Antibody variants against a FaeA-like protein

Our target was a FaeA-like protein from Alphaproteobacteria. Its site combined helix and loop: a histidine and a leucine on one stretch, and two tyrosines, two arginines and a glutamine on another.

The target sequence: MSRCHQSTSTAAFVSIQSAMAHLERVVLKVLDEYPDGLTVDETCARAEYPRYSLQPRFTALKDRRVIRDTGLRRPNVSGRNAIVWRACHHDRREAQA

The starting antibody Fv: VH: QVQLQESGPGLVKPSETLSLTCTVSGFDIKSYNGHWVRQAPGKGLEWLGVIDTGGDTYYNTPFTSRLTISVDTSKNQFSLKLSSVTAADTAVYYCAREDDGYFDHWGQGTLVTVSS VL: EIVLTQSPDFQSVTPKEKVTITCRASQSVGKELHWYQQKPDQSPKLLIKHISELVSGIPSRFSGSGSGTDFTLTINSLEAEDAATYYCQQNKITPITFGQGTKLEIK

This is the structural model for those sequences.
Amino acid sequence: MSRCHQSTSTAAFVSIQSAMAHLERVVLKVLDEYPDGLTVDETCARAEYPRYSLQPRFTALKDRRVIRDTGLRRPNVSGRNAIVWRACHHDRREAQA
Amino acid sequence: QVQLQESGPGLVKPSETLSLTCTVSGFDIKSYNGHWVRQAPGKGLEWLGVIDTGGDTYYNTPFTSRLTISVDTSKNQFSLKLSSVTAADTAVYYCAREDDGYFDHWGQGTLVTVSS
Amino acid sequence: EIVLTQSPDFQSVTPKEKVTITCRASQSVGKELHWYQQKPDQSPKLLIKHISELVSGIPSRFSGSGSGTDFTLTINSLEAEDAATYYCQQNKITPITFGQGTKLEIK
């Protein structure tokens, strides 16, 4: 599984969001609303963006460890299994609870 | 430095296939969507289609039956084929890259004339 | 399909004056609105991304504003080199579309 960015404060996480590109904020806002995670296609449907707009942003967010692969898979529009992604701050919220 | 450059024949006969290649350098072609945009002489910009970072293609509605966009990552190239051309397809053809909604780098454009 | 309608189609302007170009979208494009400058025989050049973010290397006399469906490109104190055609572009909904263009000439 991809690792999440380790942060000891909510302020550090908010600061990372502020530095993100516009479409990365779009992706993260949708994933924030779905703590169990979404595929790229599910995110696009909810955000009302075409797949090519948001797909590059998932790679950038993963590389910065802001989202992670849940290990789950669900079918995309083509029928192939796609990664279910989750925003890393849900992991931190659950640990604090 | 980021560069994109279109190449291909400048003259194409009606009913034949227009074929162009965009050669890129200075960035990882797998990290950016590749787009084709054209501009008829004296006219505005018309988006043709895109090949995304996953290799999927999306075409503007008038071109769905005639347009093919493909990528060869080993050559740092993506390509356009437009079949069954007419004089209405005469235009300057641009390739451009995109990863956040806007086209920050464009090729210099190549004029393709469709004439018998 | 989202239609972007620019106004005016053409404007002749005295140097040093303020120029305002508008772009109206047929439905909301959120922040997915960008501006380009194109000089004769050149490729388009990105000026402003996401409504108001000035691209590095673009003079500060250029600015953008707006929201939703109504957008404005402003050039404060126009210079002779700003004679060009300007386009807005959206990427909220496929197909990507451009405005019809606004041609600026300098008196």

All the structures and binding outcomes here were computed, and none was measured. Numbering ran sequentially along each chain; residues marked heavy or light belong to the antibody, the rest to the target.

At the start, heavy Asn33, Val50, Asp52 and Tyr58 and light Thr94 and Ile96 surrounded the target's Tyr52. Heavy-chain aspartates paired with Arg51 and Arg57, while the light chain covered His22 and Tyr49. Each design was built on, and compared with, the best so far, which I'll call the reference.

Scoring of heavy p.Asp100Glu placed its predicted binding above the reference. In CDR-H3, the aspartate had rested against Leu23 and hydrogen-bonded to its backbone. Glutamate kept the packing but traded that bond for a salt bridge to Arg57, while heavy Asp99 lost its backbone hydrogen bond to that arginine. The extra methylene plausibly helped the acid reach the positive charge. This became the reference.

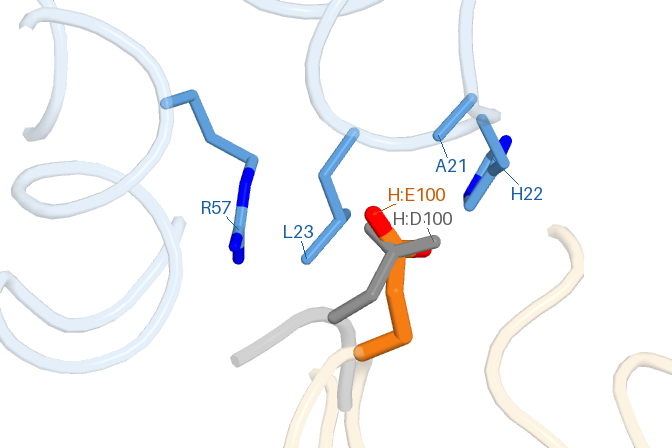
Heavy p.Asp100Glu, with the old side chain gray, the new one orange, and target Ala21, His22, Leu23 and Arg57 blue. Here and below, any dashes link polar atoms that lie close in one sampled model; the discussion ignores those that don't recur across predictions.

For heavy p.Asp52Leu + p.Tyr58Arg, expected binding was far weaker than the reference's. Both original CDR-H2 residues had lain against Tyr52, and the variant could not be placed reliably on the target. Removing an acid and adding a base near Arg51 may have been unfavorable, as may losing an aromatic ring, but the two changes were not separated. Neither was kept.

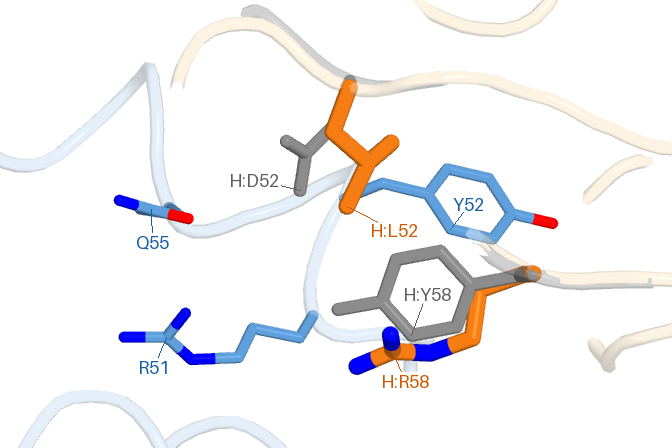
Heavy p.Asp52Leu + p.Tyr58Arg laid onto the earlier pose, with target Arg51, Tyr52 and Gln55.

With heavy p.Tyr58Phe + light p.Asn91Asp, predicted affinity fell. Phenylalanine still met Tyr52, and light residue 91, in CDR-L3, only grazed Pro50 and Ser53 before and after. The pair removed a hydroxyl and added a charge, but the contacts did not explain the loss. The reference stood.

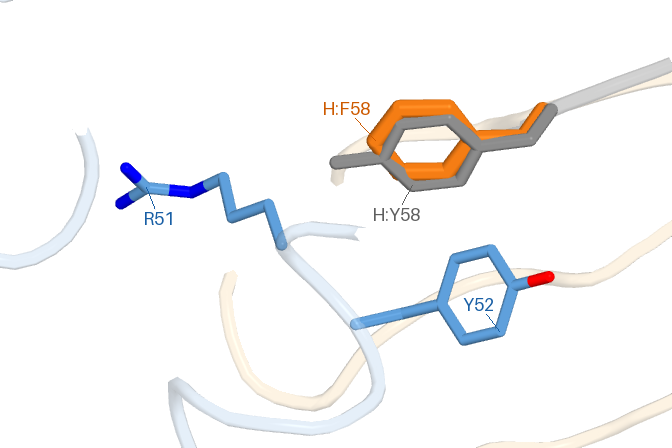
Heavy p.Tyr58Phe beside target Arg51 and Tyr52.

Relative to the reference, light p.Lys31Thr + p.Lys92Val was predicted to bind far worse. Light Lys31, in CDR-L1, had leaned on His22. Light Lys92, in CDR-L3, had lain along Tyr49 and hydrogen-bonded to the backbone of Ala47 and Glu48. No trustworthy arrangement emerged to show what replaced those contacts, and the pair was dropped.

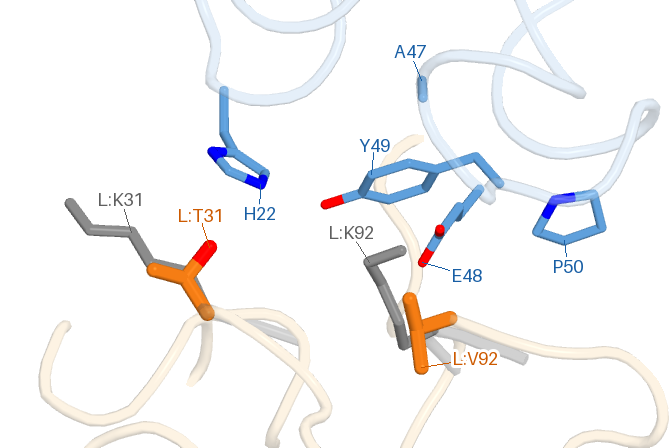
Light p.Lys31Thr + p.Lys92Val with target His22, Ala47, Glu48 and Tyr49.

Scoring of light p.Lys92Val alone put its predicted binding far below the reference, again without a dependable structure. This change was therefore enough for a large loss. Lysine offers a long hydrocarbon stem for Tyr49 and an amine for backbone carbonyls; short, branched valine lacks the amine and probably the reach. The lysine stayed.

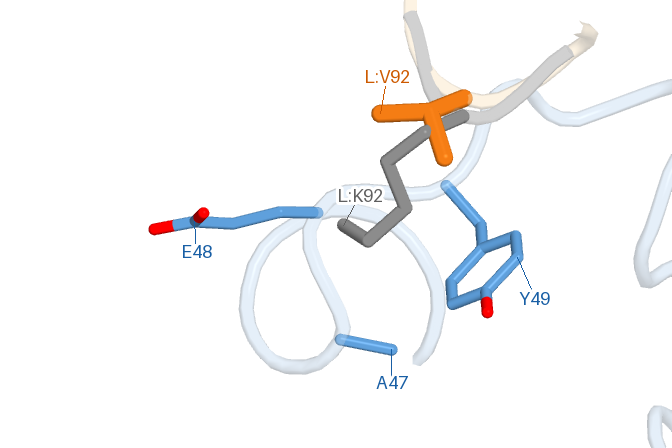
Light p.Lys92Val near target Ala47, Glu48 and Tyr49.

For light p.Thr94Val, we'd expect much weaker binding than the reference's. This CDR-L3 threonine had hydrogen-bonded to Tyr52. Valine has nearly the same shape, with a methyl in place of the hydroxyl, so the loss of a polar partner for Tyr52 was the likely cause, although the variant's position on the target was uncertain. It was set aside.

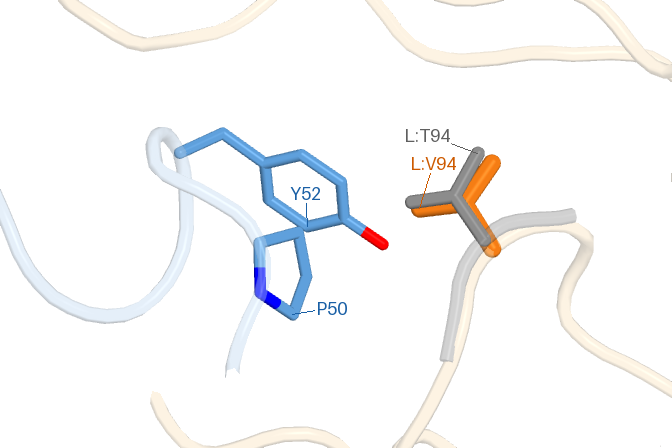
Light p.Thr94Val with target Pro50 and Tyr52.

With heavy p.Gly54Asp, modelled affinity rose. The CDR-H2 glycine had made no consistent contact, whereas aspartate formed a salt bridge with Arg51 and settled against Gln55. Its neighbors joined in: heavy Asp52 also paired with Arg51, and heavy Thr53 hydrogen-bonded to Gln55. An acid at this unused position apparently complemented the arginine and helped the loop engage. This became the reference.

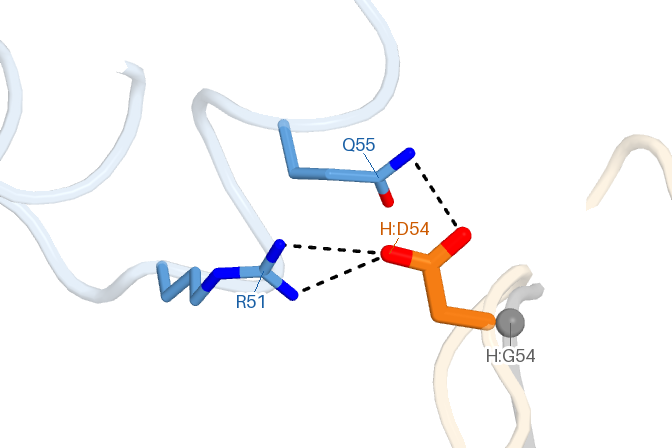
Heavy p.Gly54Asp beside target Arg51 and Gln55.

Against that reference, heavy p.Asp52Thr + p.Thr53Asn was predicted to bind far worse. Threonine at heavy 52 still touched Tyr52 but lost the salt bridge to Arg51. Asparagine at heavy 53 lost the hydrogen bond to Gln55, merely brushing it and Pro56. New contacts from heavy Glu100 to Ala21 and His22, and from light Thr94 to Tyr52, evidently did not compensate. Either change could have been responsible, and both were discarded.

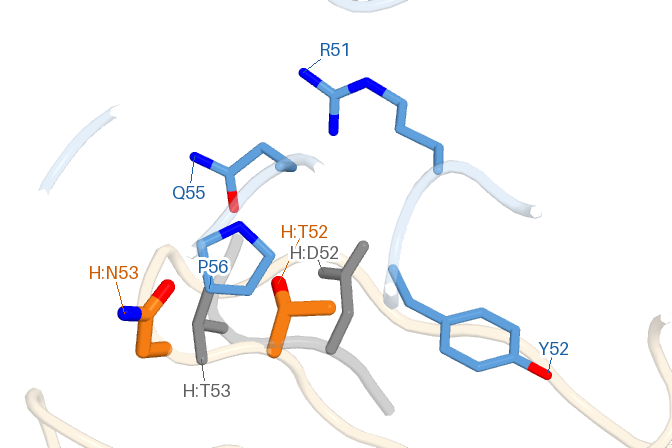
Heavy p.Asp52Thr + p.Thr53Asn with target Arg51, Tyr52, Gln55 and Pro56.

Scoring of heavy p.Glu100Asp + light p.Thr94Ser placed its predicted binding above the reference. Back as aspartate, heavy residue 100 gave up the Arg57 salt bridge and its packing against Leu23, nestling against Ala21 and His22 and hydrogen-bonding to the backbone of His22 and Leu23. Light Ser94 kept the hydrogen bond to Tyr52 and now fitted against that ring and Pro50. Framework heavy Trp47 also reached Tyr52, and heavy Thr53 met Pro56.

Since glutamate had earlier been favored over aspartate, it is tempting to credit the smaller serine. But the surroundings had changed, and serine was never tried alone. Both changes were carried forward.

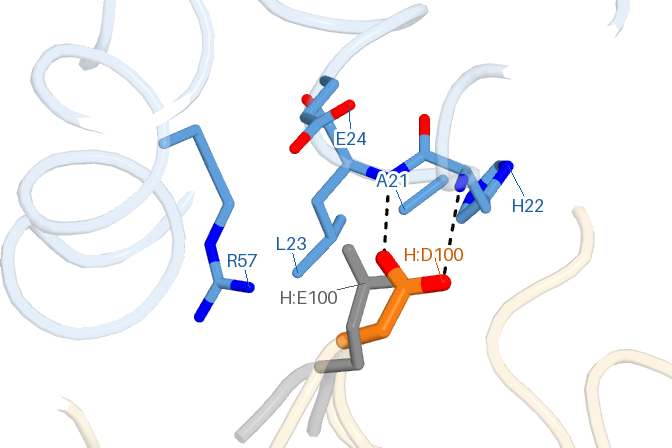
Heavy p.Glu100Asp with target Ala21, His22, Leu23 and Arg57.

For light p.Ile93Lys, expected binding was about on par with the reference's. The CDR-L3 isoleucine had no lasting contact with the target, and lysine only skimmed Pro50. The position seemed too peripheral for a new charge to matter, and the change was not kept.

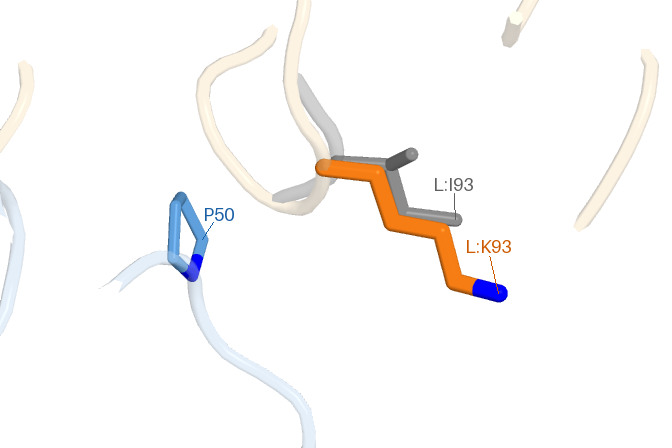
Light p.Ile93Lys near target Pro50.

With heavy p.Asp52Tyr + light p.Ser94Val, computed affinity fell sharply. Where the aspartate had touched Tyr52, the tyrosine spread across Arg51, Tyr52 and Gln55. Valine stayed against Tyr52 but lost the hydrogen bond and the Pro50 contact. The antibody shifted: heavy Trp47 and Tyr58 left Tyr52, and heavy Asp54 lost its hydrogen bond to Gln55, although heavy His35 gained contact with Tyr52, and heavy Asp56 made new contacts with Arg51 and Asn76. Added bulk, the missing hydroxyl or both may have unsettled the fit. The reference held.

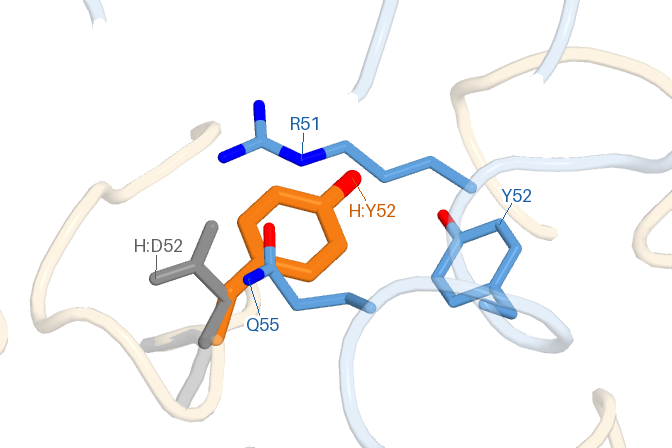
Heavy p.Asp52Tyr, with the old binder laid onto the new pose, beside target Arg51, Tyr52 and Gln55.

Relative to the reference, light p.Ile96Ala was predicted to bind about the same. By now this CDR-L3 isoleucine made only glancing contact with Tyr52, as did alanine. Tyr52 lost its contact with heavy Trp47 and its hydrogen bond to light Ser94, but gained one to light Asn91. One polar partner may have stood in for another. The isoleucine was retained.

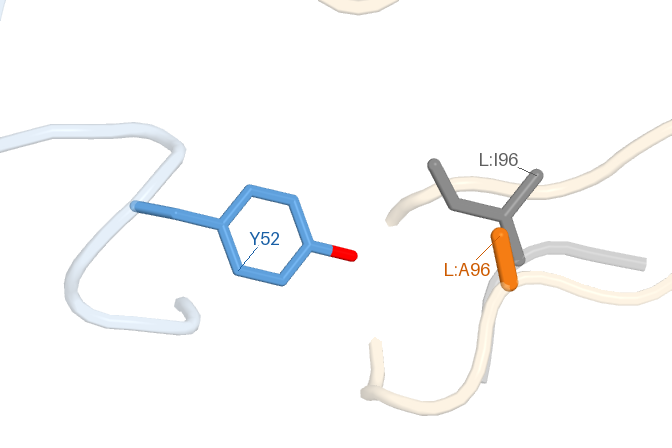
Light p.Ile96Ala beside target Tyr52.

Scoring of light p.Lys31Ser left its predicted binding roughly level with the reference. Lysine had rested on His22, which the shorter serine scarcely reached. That contact seemed to contribute little, in contrast to those of light Lys92. The reference was unchanged.

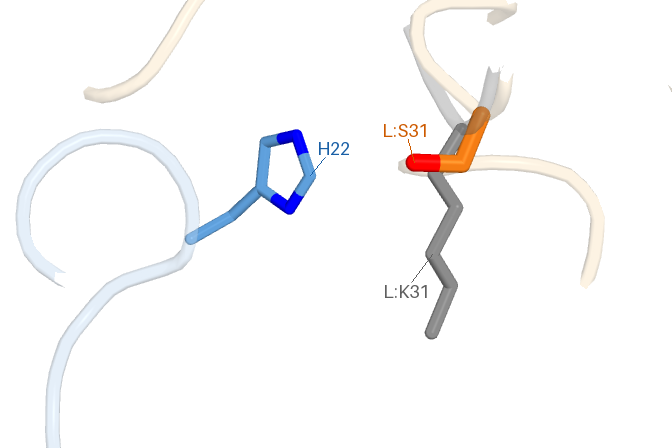
Light p.Lys31Ser with target His22.

For light p.Asn91Asp alone, we'd expect binding much like the reference's. Asparagine had been at the fringe of Leu23, Tyr49 and Ser53, and aspartate was similarly marginal to Pro50 and Ser53. This cast suspicion on heavy p.Tyr58Phe for the earlier paired loss, though the reference had differed then. The change was not adopted.

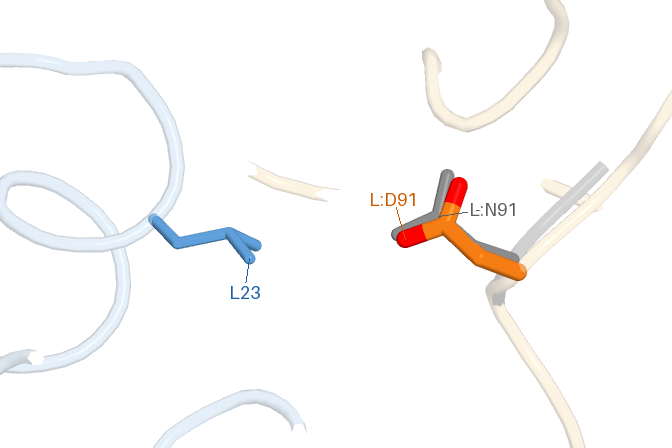
Light p.Asn91Asp with target Leu23.

With heavy p.Tyr58Leu, predicted affinity dropped steeply. Leucine still touched Tyr52, but heavy Trp47 no longer did, and light Ser94 lost both its Pro50 contact and its hydrogen bond to Tyr52. The broad, flat tyrosine may have organized these neighbors in a way that leucine could not. The tyrosine stayed.

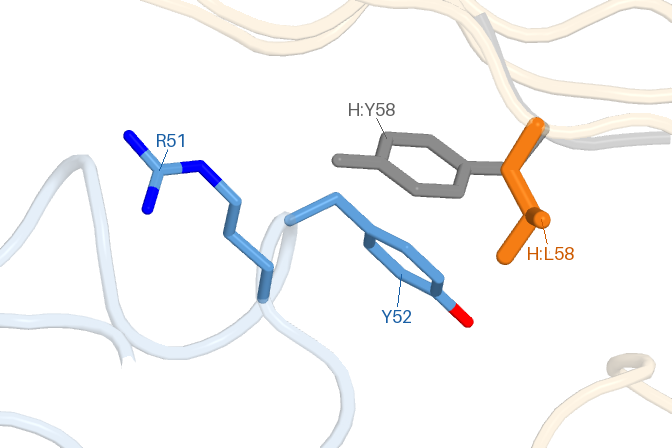
Heavy p.Tyr58Leu beside target Arg51 and Tyr52.

The best design overall thus carried heavy p.Gly54Asp + light p.Thr94Ser, with heavy residue 100 back at its starting aspartate. It was predicted to bind far better than the start, with moderate confidence in the modelled interface.

Its sequence: VH: QVQLQESGPGLVKPSETLSLTCTVSGFDIKSYNGHWVRQAPGKGLEWLGVIDTDGDTYYNTPFTSRLTISVDTSKNQFSLKLSSVTAADTAVYYCAREDDGYFDHWGQGTLVTVSS VL: EIVLTQSPDFQSVTPKEKVTITCRASQSVGKELHWYQQKPDQSPKLLIKHISELVSGIPSRFSGSGSGTDFTLTINSLEAEDAATYYCQQNKISPITFGQGTKLEIK

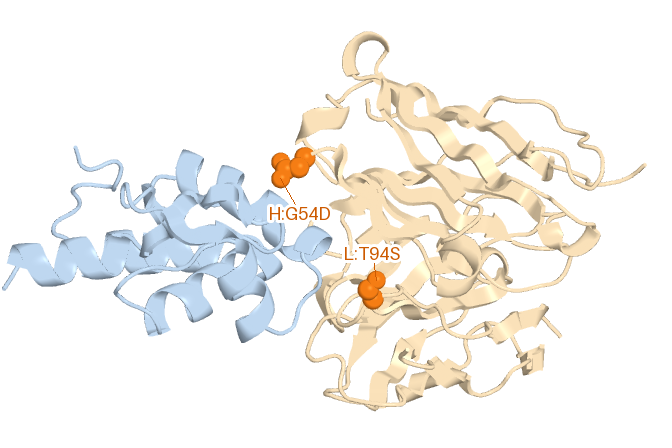
The whole final complex, with the target pale blue, the binder pale orange, and side chains that differ from the start as orange spheres.

So what did this target want? The predictions favored a close enclosure of Tyr52, with heavy Trp47, Val50, Asp52 and Tyr58 against it, heavy Asn33 bonded to its backbone, and a small hydroxyl-bearing residue at light 94. They favored acids facing the arginines: heavy Asp54 and Asp56 for Arg51, and heavy Glu98 and Asp99 for Arg57. Heavy Thr53 supplied a hydrogen bond to Gln55, and the acid at heavy 100 met Leu23, with its best length unresolved. Around Tyr49, they favored the long lysine at light 92, accompanied by light Glu32.

Light 31, 91, 93 and 96 each tolerated the single change tried there, without gain. The predictions argued against valine at light 92 or 94 and leucine at heavy 58. They also disfavored every design that replaced heavy Asp52, though each of those carried a second change.